The target was the Peptidase A2 domain-containing protein from Paenibacillus, possibly a single domain of it.

Target sequence: MKLNMIYGLPFVDAVFSHRGKEITVSNVLIDTGSATTLLSAEIALELGLEPELTDTIQTMRGVGGKEFVYEKNLDKLTLDSASILEYTIQIGDMDYGIHINAIIGTDFLTNAKIVVDLSELEIYVKVK

Starting nanobody (VHH), numbered sequentially along the chain: EVQLVESGGGLVQAGGSLRLSCVASGINTSGHTMAWYRQPPGNERDWVATISGSYTKYADSVKGRFTVSRDNAKNTLYLQMNSLEPEDTATYYCWDFRRNIWGQGTLVTVSS

In silico complex, binder last:
């Protein structure tokens, strides 16, 4: 899968699936500096993943200070040829001055065995 | 000082309408995921509606009767409540999820 370099950052499309609804999300940042995978709350709401009082809530350090995210169990996350079922993601507002709809962190990249090749500007699933 | 202040509650006859406002101060809520909750007397807080970006979602019990919206220029979240029923009697709370801040609530009483 080819990387789209925007402002020097690697972006891809990924597919988020929940309860029979499937959204191909553009402007997904590949971020080896994030330990967690995040989805914008607007897209999560479209998938039926709104914040609830019983949700696990985590604190996130942003440039503008402390913000909150909620965790949901997503039915499936697909990146390139890799799919992971029953995947816990974090959900929050994503208005960082650049258009980011989701962030794929090292949690997913390692679990899905993704190679990020910045020399060829692509990602792929590692073949043994 | 960061605050959310709800207003617009009151006593209304069944079948009537009210518009609730939630005015934020000390914070710009543009782009924030926000929600309305309500607490009927003697009960737990129930979800009413959520707004994130241009997307909105409603509890089944209010769908088609209530509309959440916002005016970013006034830093205000609204809940338009139509066709009110006695079961809608509750204290209505505004929640800014992004900052995890609640308002103090505004009481709505719907009489038969």
């Amino acid at each position: 899968m080819k990387l789209n370099m925007i402002y020097g950052l690697p972006f891809v499309d990924a597919v988020f699936s929940h309860r029979g609804k499937e959204i191909t999300v553009s402007n997904v940042l590949i971020d080896t500096g994030s330990a967690t995978t995040l989805l914008s709350a607007e897209i999560a709401l479209e998938l039926g993943l709104e914040p609830e009082l019983t949700d696990t809530i985590q604190t996130m350090r942003g440039v503008g200070g402390k913000e909150f995210v909620y965790e949901k169990n997503l039915d499936k996350l697909t990146l390139d040829s890799a799919s992971i079922l029953e995947y816990t993601i974090q959900i929050g507002d994503m208005d960082y001055g650049i258009h980011i709809n989701a962030i794929i962190g090292t949690d997913f990249l390692t679990n899905a065995k993704i190679v990020v090749d910045l020399s060829e500007l692509e990602i792929y699933v590692k073949v043994k | 000082e960061v605050q959310l202040v709800e207003s617009g509650g009151g006593l209304v006859q069944a079948g009537g309408s009210l518009r609730l406002s939630c005015v934020a101060s000390g914070i710009n809520t543009s782009g924030h995921t926000m929600a309305w909750y309500r607490q009927p007397p003697g009960n737990e807080r129930d979800w009413v509606a959520t707004i994130s970006g241009s997307y909105t979602k409603y509890a089944d019990s209010v769908k088609g009767r209530f509309t959440v919206s916002r005016d970013n220029a006034k830093n205000t979240l609204y809940l338009q409540m139509n066709s009110l029923e006695p079961e809608d009697t509750a204290t209505y709370y505004c929640w800014d999820f992004r900052r995890n801040i609640w308002g103090q609530g505004t009481l709505v009483t719907v009489s038969s």

All structures and binding effects here are computational predictions, and only experiments could confirm them.

## Candidate 1: S52A

As a result of S52A, in CDR2, predicted affinity increased. The serine had packed against A41 and E42 on a target helix and hydrogen bonded to the E42 backbone. Alanine gave up that bond, stayed against A41 and picked up the target's L45. A small nonpolar group probably suited the spot between these two nonpolar side chains better than a hydroxyl, which costs energy to strip of water. This became the working design.

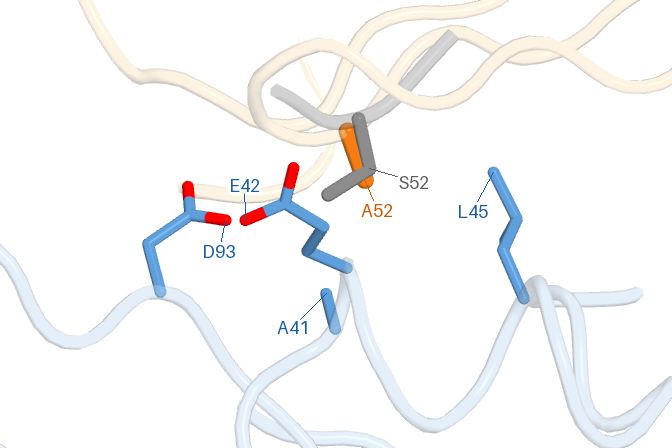
S52A, with the old side chain in gray, the new one in orange, and target residues A41, E42, L45 and D93 in blue. Only one of the repeated predictions is pictured each time, with dashes for its possible hydrogen bonds; the text goes by what most predictions agree on, which may be fewer bonds.

## Candidate 2: F97L

F97L, in CDR3, left the modelled hold on the target tighter than the working design's. Phenylalanine had touched the target's P51, I57, F68, V69 and Y70, whereas leucine kept only V69 and Y70. Elsewhere, the target's L53 traded the binder's W95 for framework residue R45, and the binder's R98 lost a salt bridge to target E67.

The shorter contact list did not explain the gain, though a smaller hydrophobic side chain may have settled more easily against this strand. F97L was carried forward with S52A.

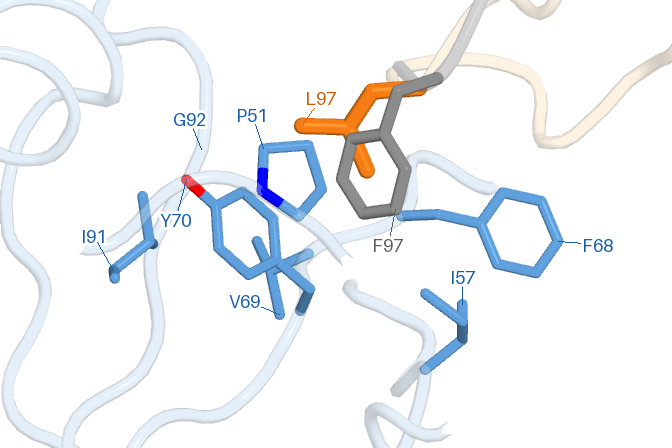
F97L among target residues P51, I57, F68, V69 and Y70.

## Candidate 3: R99K

Following R99K, also in CDR3, predicted binding was essentially unaltered. Arginine had only grazed the target's K66 and F68, and lysine brushed those two plus G64 and E67. Exchanging one long, positive side chain for another at the rim of the interface apparently mattered little. The working design kept R99.

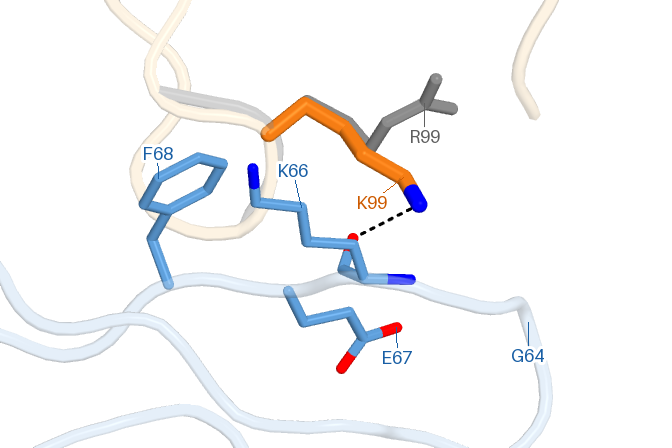
R99K near target residues G64, K66, E67 and F68.

## Candidate 4: K57L

K57L, in CDR2, was a probable wash in the predictions. Lysine had lain against the target's E50 and formed a salt bridge with it. Leucine could not pair with that charge, but it packed against target L45, G48 and E50. Either the added packing offset the lost bridge, or the bridge was worth little, as is common for ion pairs exposed to water. K57 stayed.

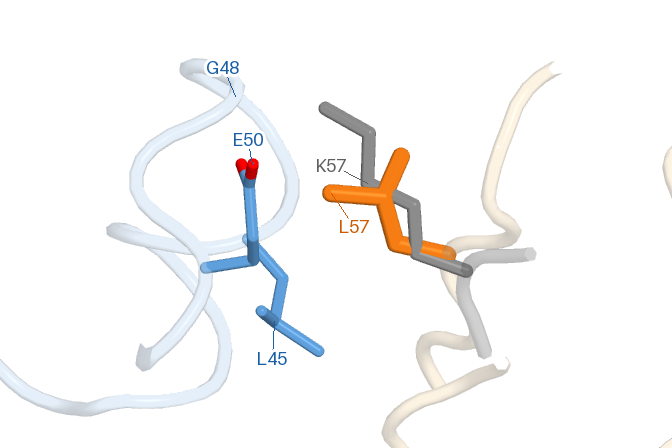
K57L beside target residues L45, G48 and E50.

## Candidate 5: L97N

As a result of L97N, in CDR3, computed affinity decreased. Leucine had rested on the target's V69 and Y70, and asparagine held on to Y70 alone. Next door, the binder's R98 lost a salt bridge to target D93 and gained one to E67. Asparagine is close to leucine in size, so polarity was the likely problem: its amide faced a hydrophobic patch and found no hydrogen bond partner on the target. The working design kept L97.

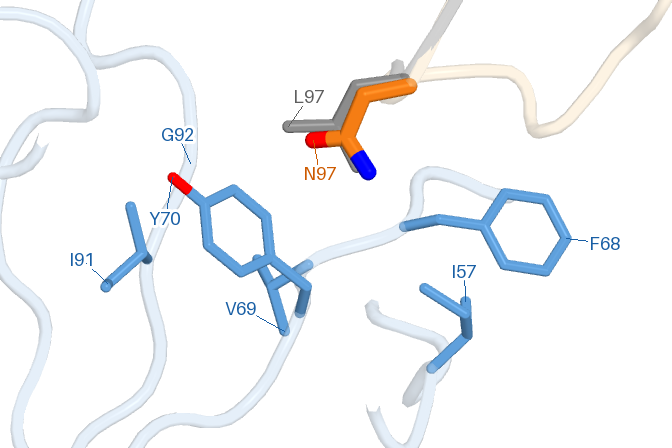
L97N with target residues F68, V69 and Y70.

## Candidate 6: Y55T

Y55T, in CDR2, tightened the predicted grip on the target. Tyrosine had spread across E42, L45 and E46 on the target helix, while threonine packed against L45 only. It kept the hydrophobic partner and withdrew from the two glutamates, which suggested that a large ring crowded those acidic side chains or screened them from water. Y55T joined S52A and F97L in the working design.

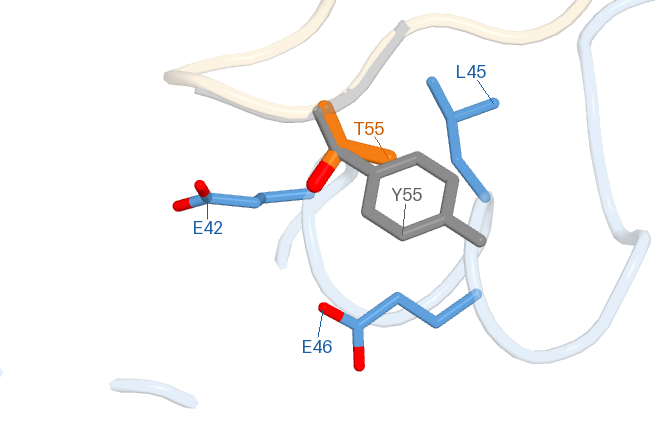
Y55T next to target residues E42, L45 and E46.

## Candidate 7: S54K

Following S54K, in CDR2, modelled binding was about the same. Serine had made two hydrogen bonds to the target's E42, one from its backbone and one from its side chain. Lysine kept just the backbone bond and formed no salt bridge, despite the nearby negative charge. The serine hydroxyl therefore looked dispensable, but with nothing gained, S54 remained.

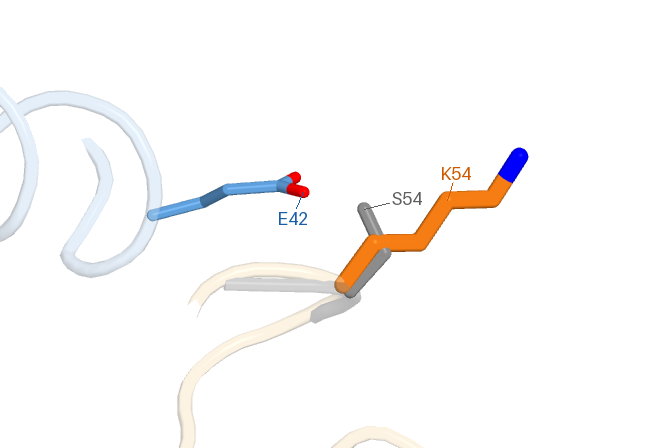
S54K beside target residue E42.

## Candidate 8: T33R

T33R, in CDR1, came out as a probable impairment, and a large one. Threonine had packed against the target's A41 and hydrogen bonded to target D93 through both backbone and side chain. With arginine, the complex could not be modelled reliably, so there were no new contacts to interpret. An arginine near an aspartate can look attractive, but the likeliest reading was that this site had no room for so long a side chain. The mutation was dropped.

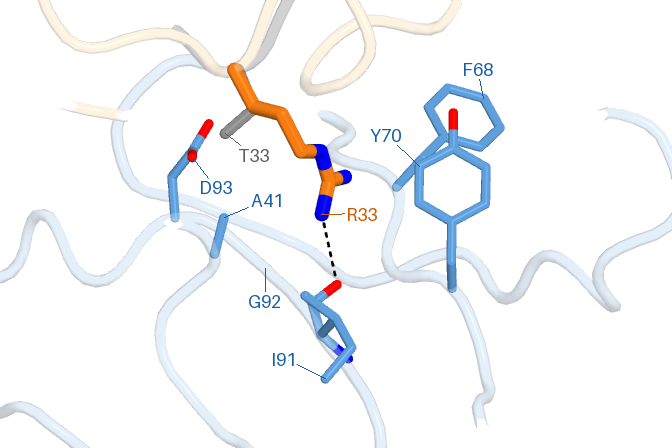
T33R with target residues A41, F68, Y70, I91, G92 and D93.

## Candidate 9: R98L

As a result of R98L, in CDR3, expected affinity fell. Arginine had formed salt bridges with the target's D93 and D95, packed against E67 and D93, and made a backbone-to-backbone hydrogen bond with F68. Leucine replaced all of this with packing on target F68, V69 and G92.

The rest of the interface shifted too. The binder's R99 took up a salt bridge with target D93, and its W95 and L97 gained packing, while its T33, Y37 and R45 each lost a contact. These rearrangements apparently could not make up for the arginine's polar network, and R98 was retained.

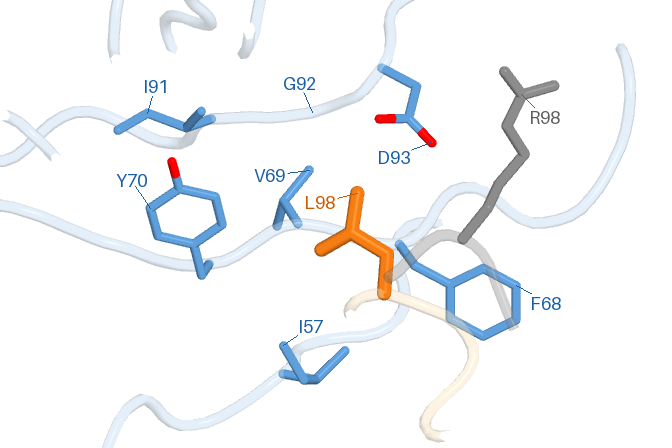
R98L among target residues F68, V69, G92 and D93.

## Candidate 10: K57R

K57R, in CDR2, left the predicted hold on the target much as it was. In the model of the current working design, lysine made only glancing contact with target L45. Arginine packed against target L45 and G48 and formed a salt bridge with E50. The extra contacts brought no clear benefit, which, together with K57L, suggested a tolerant position where pairing with that glutamate counted for little. The lysine was kept.

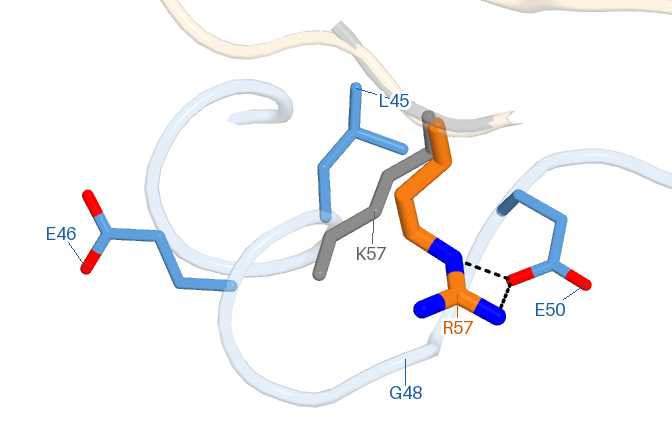
K57R near target residues L45, E46, G48 and E50.

## Candidate 11: R98Y

Following R98Y, in CDR3, predicted binding was sharply reduced. Tyrosine packed widely, against the target's A41, F68, Y70, I91, G92 and D93. However, it lost arginine's salt bridges to target D93 and D95, along with the backbone hydrogen bond to F68. Both neutral replacements had now lost the same polar interactions and fared worse, pointing to a need for that network. The rigid ring may also have crowded the site, which could account for the larger drop. R98 stayed in place.

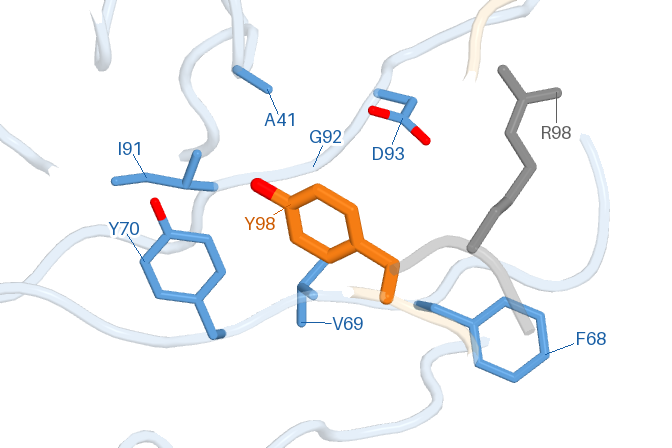
R98Y among target residues A41, F68, Y70, I91, G92 and D93.

## Candidate 12: G31D

For G31D, in CDR1, the computed verdict was a probable wash. Glycine had been at the very edge of contact with the target's D93, and so was aspartate. A negative charge near an acidic patch might have been repelled, but this position seemed too peripheral for that to register. The working design kept G31.

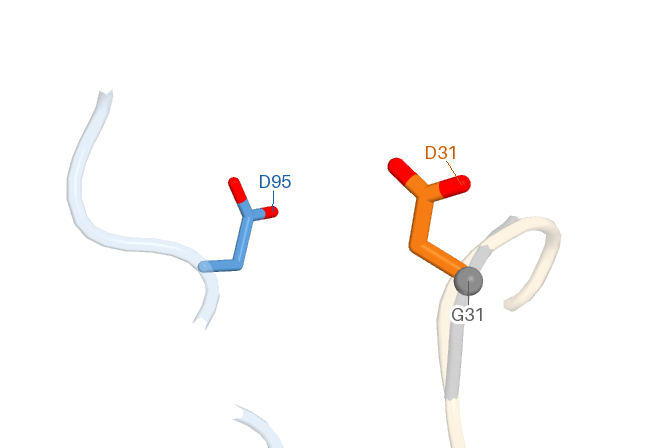
G31D with target residue D95.

## Candidate 13: S54N

With S54N, in CDR2, predicted affinity held roughly steady. Like lysine before it, asparagine preserved the backbone hydrogen bond to the target's E42 and lost the one made by serine's side chain. Three different side chains had now performed about equally, suggesting that any useful contribution came from the main chain. The mutation was not adopted.

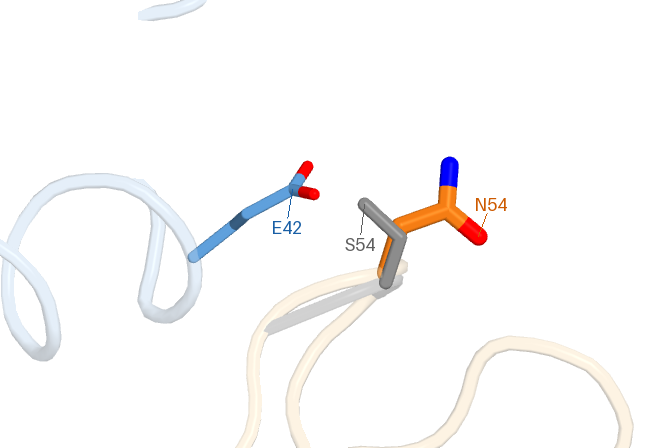
S54N beside target residue E42.

## Candidate 14: T33G

T33G, in CDR1, loosened the modelled hold on the target. Glycine kept the backbone hydrogen bond to target D93 but lost threonine's side-chain bond to it and the packing against A41. Elsewhere, the binder's L97 came off target V69, and its R99 gained a hydrogen bond to the backbone of target K66.

Unlike at binder position 54, the backbone bond alone did not seem to be enough. Taken with T33R, this suggested a snug site that arginine overfilled and glycine left empty. T33 was kept.

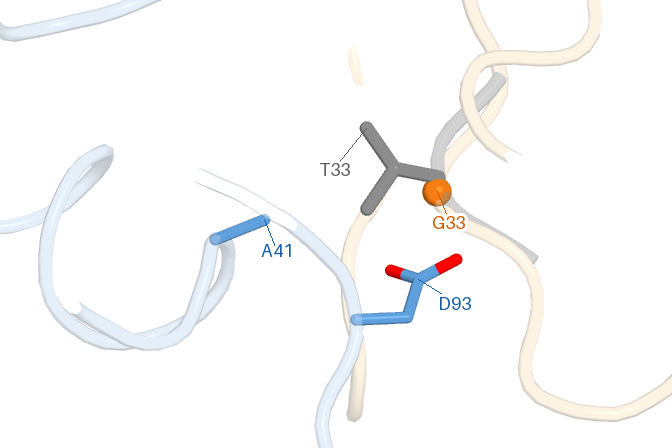
T33G between target residues A41 and D93.

## Candidate 15: I51A

Following I51A, in CDR2, computed binding showed no real change. Isoleucine and alanine both made only marginal contact with the target's L45. This position in a nanobody usually points into the domain's own core, which would explain why trimming it had so little effect at the interface. The working design retained I51.

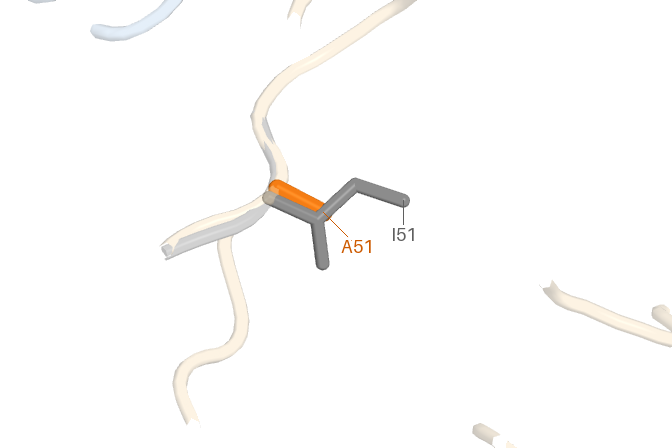
I51A, with no target residue close enough to be drawn.

## Candidate 16: T55W

T55W, in CDR2, was a probable impairment according to the model. Threonine had packed on the target's L45 alone, whereas tryptophan covered E42, L45 and E46, the same residues as the original tyrosine. The binder's K57 also gained packing on target E50. Both aromatics at position 55 had thus touched more of the helix and done worse than threonine, supporting the idea that bulk over the glutamates was unfavorable. T55 remained.

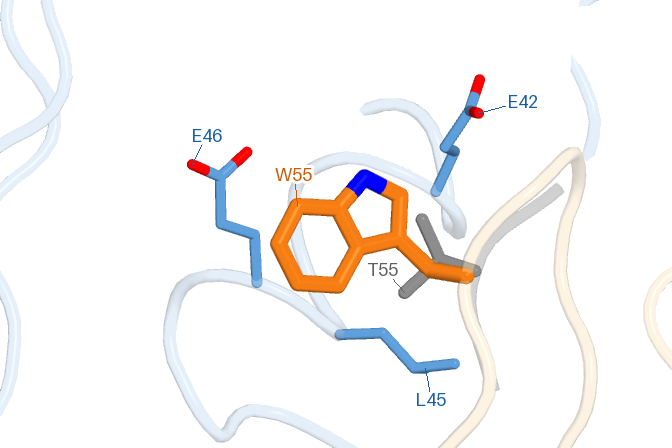
T55W against target residues E42, L45 and E46.

## Candidate 17: T50L

As a result of T50L, in CDR2, predicted affinity rose. Threonine had packed against the target's L45 and P51. Leucine kept both and also reached target E50, on which the binder's K57 gained packing as well. The longer, fully nonpolar side chain probably filled the space between the target's helix and the following loop more completely, without placing a hydroxyl against hydrophobic neighbors. T50L was carried forward.

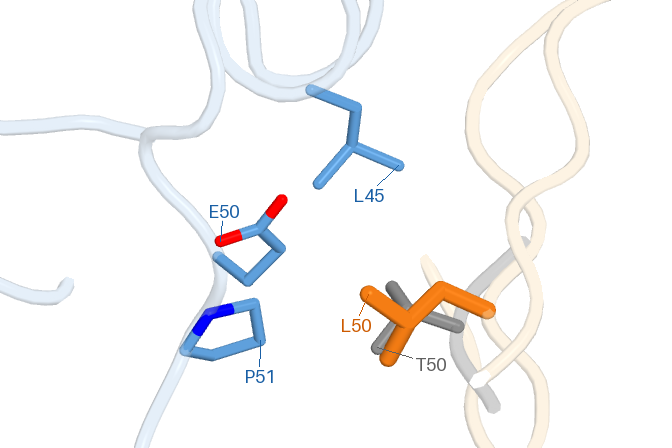
T50L with target residues L45, E50 and P51.

## The best design and what the target favors

The best design combined T50L, A52 from S52A, T55 from Y55T and L97 from F97L. It was predicted to bind far better than the starting nanobody, with a confidently modelled interface.

Final sequence: EVQLVESGGGLVQAGGSLRLSCVASGINTSGHTMAWYRQPPGNERDWVALIAGSTTKYADSVKGRFTVSRDNAKNTLYLQMNSLEPEDTATYYCWDLRRNIWGQGTLVTVSS

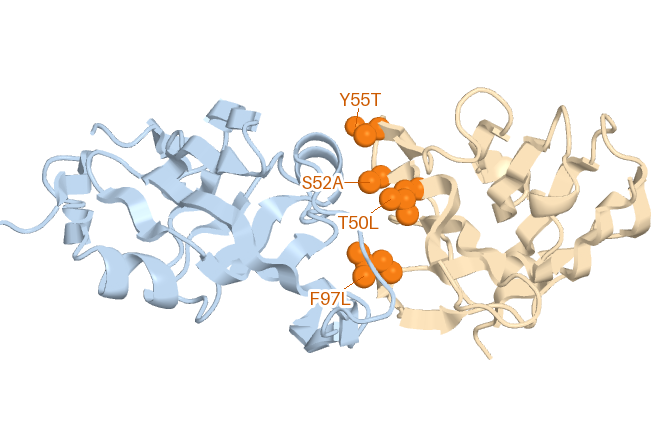
The whole final complex, with the target in pale blue, the binder in pale orange and the side chains that differ from the start as orange spheres.

The predictions favor two polar anchors at the target's acidic loop. One is arginine at binder position 98, bridging to target D93 and D95 while its backbone pairs with F68. The other is threonine at binder position 33, small enough to sit against target A41 while hydrogen bonding to D93.

Around these, they favor nonpolar side chains of modest size: on the binder, leucine at 50 against target L45 and P51, alanine at 52 against target A41 and L45, and leucine at 97 against target V69 and Y70. Binder position 55 does best with the compact threonine, which in the final model hydrogen bonds to target E46. The binder's Y37, R45, W47, W95, N100 and W102 also make contacts but were not tested, while its positions 31, 51, 54, 57 and 99 tolerated the mutations tried without gaining from them.

On the binder, the predictions argue against removing the charge at 98, making 33 much larger or smaller, putting a polar amide at 97, and placing aromatic rings at 55, 97 or 98. At all three of those positions, a ring touched more of the target yet was predicted to bind less well than the preferred residue.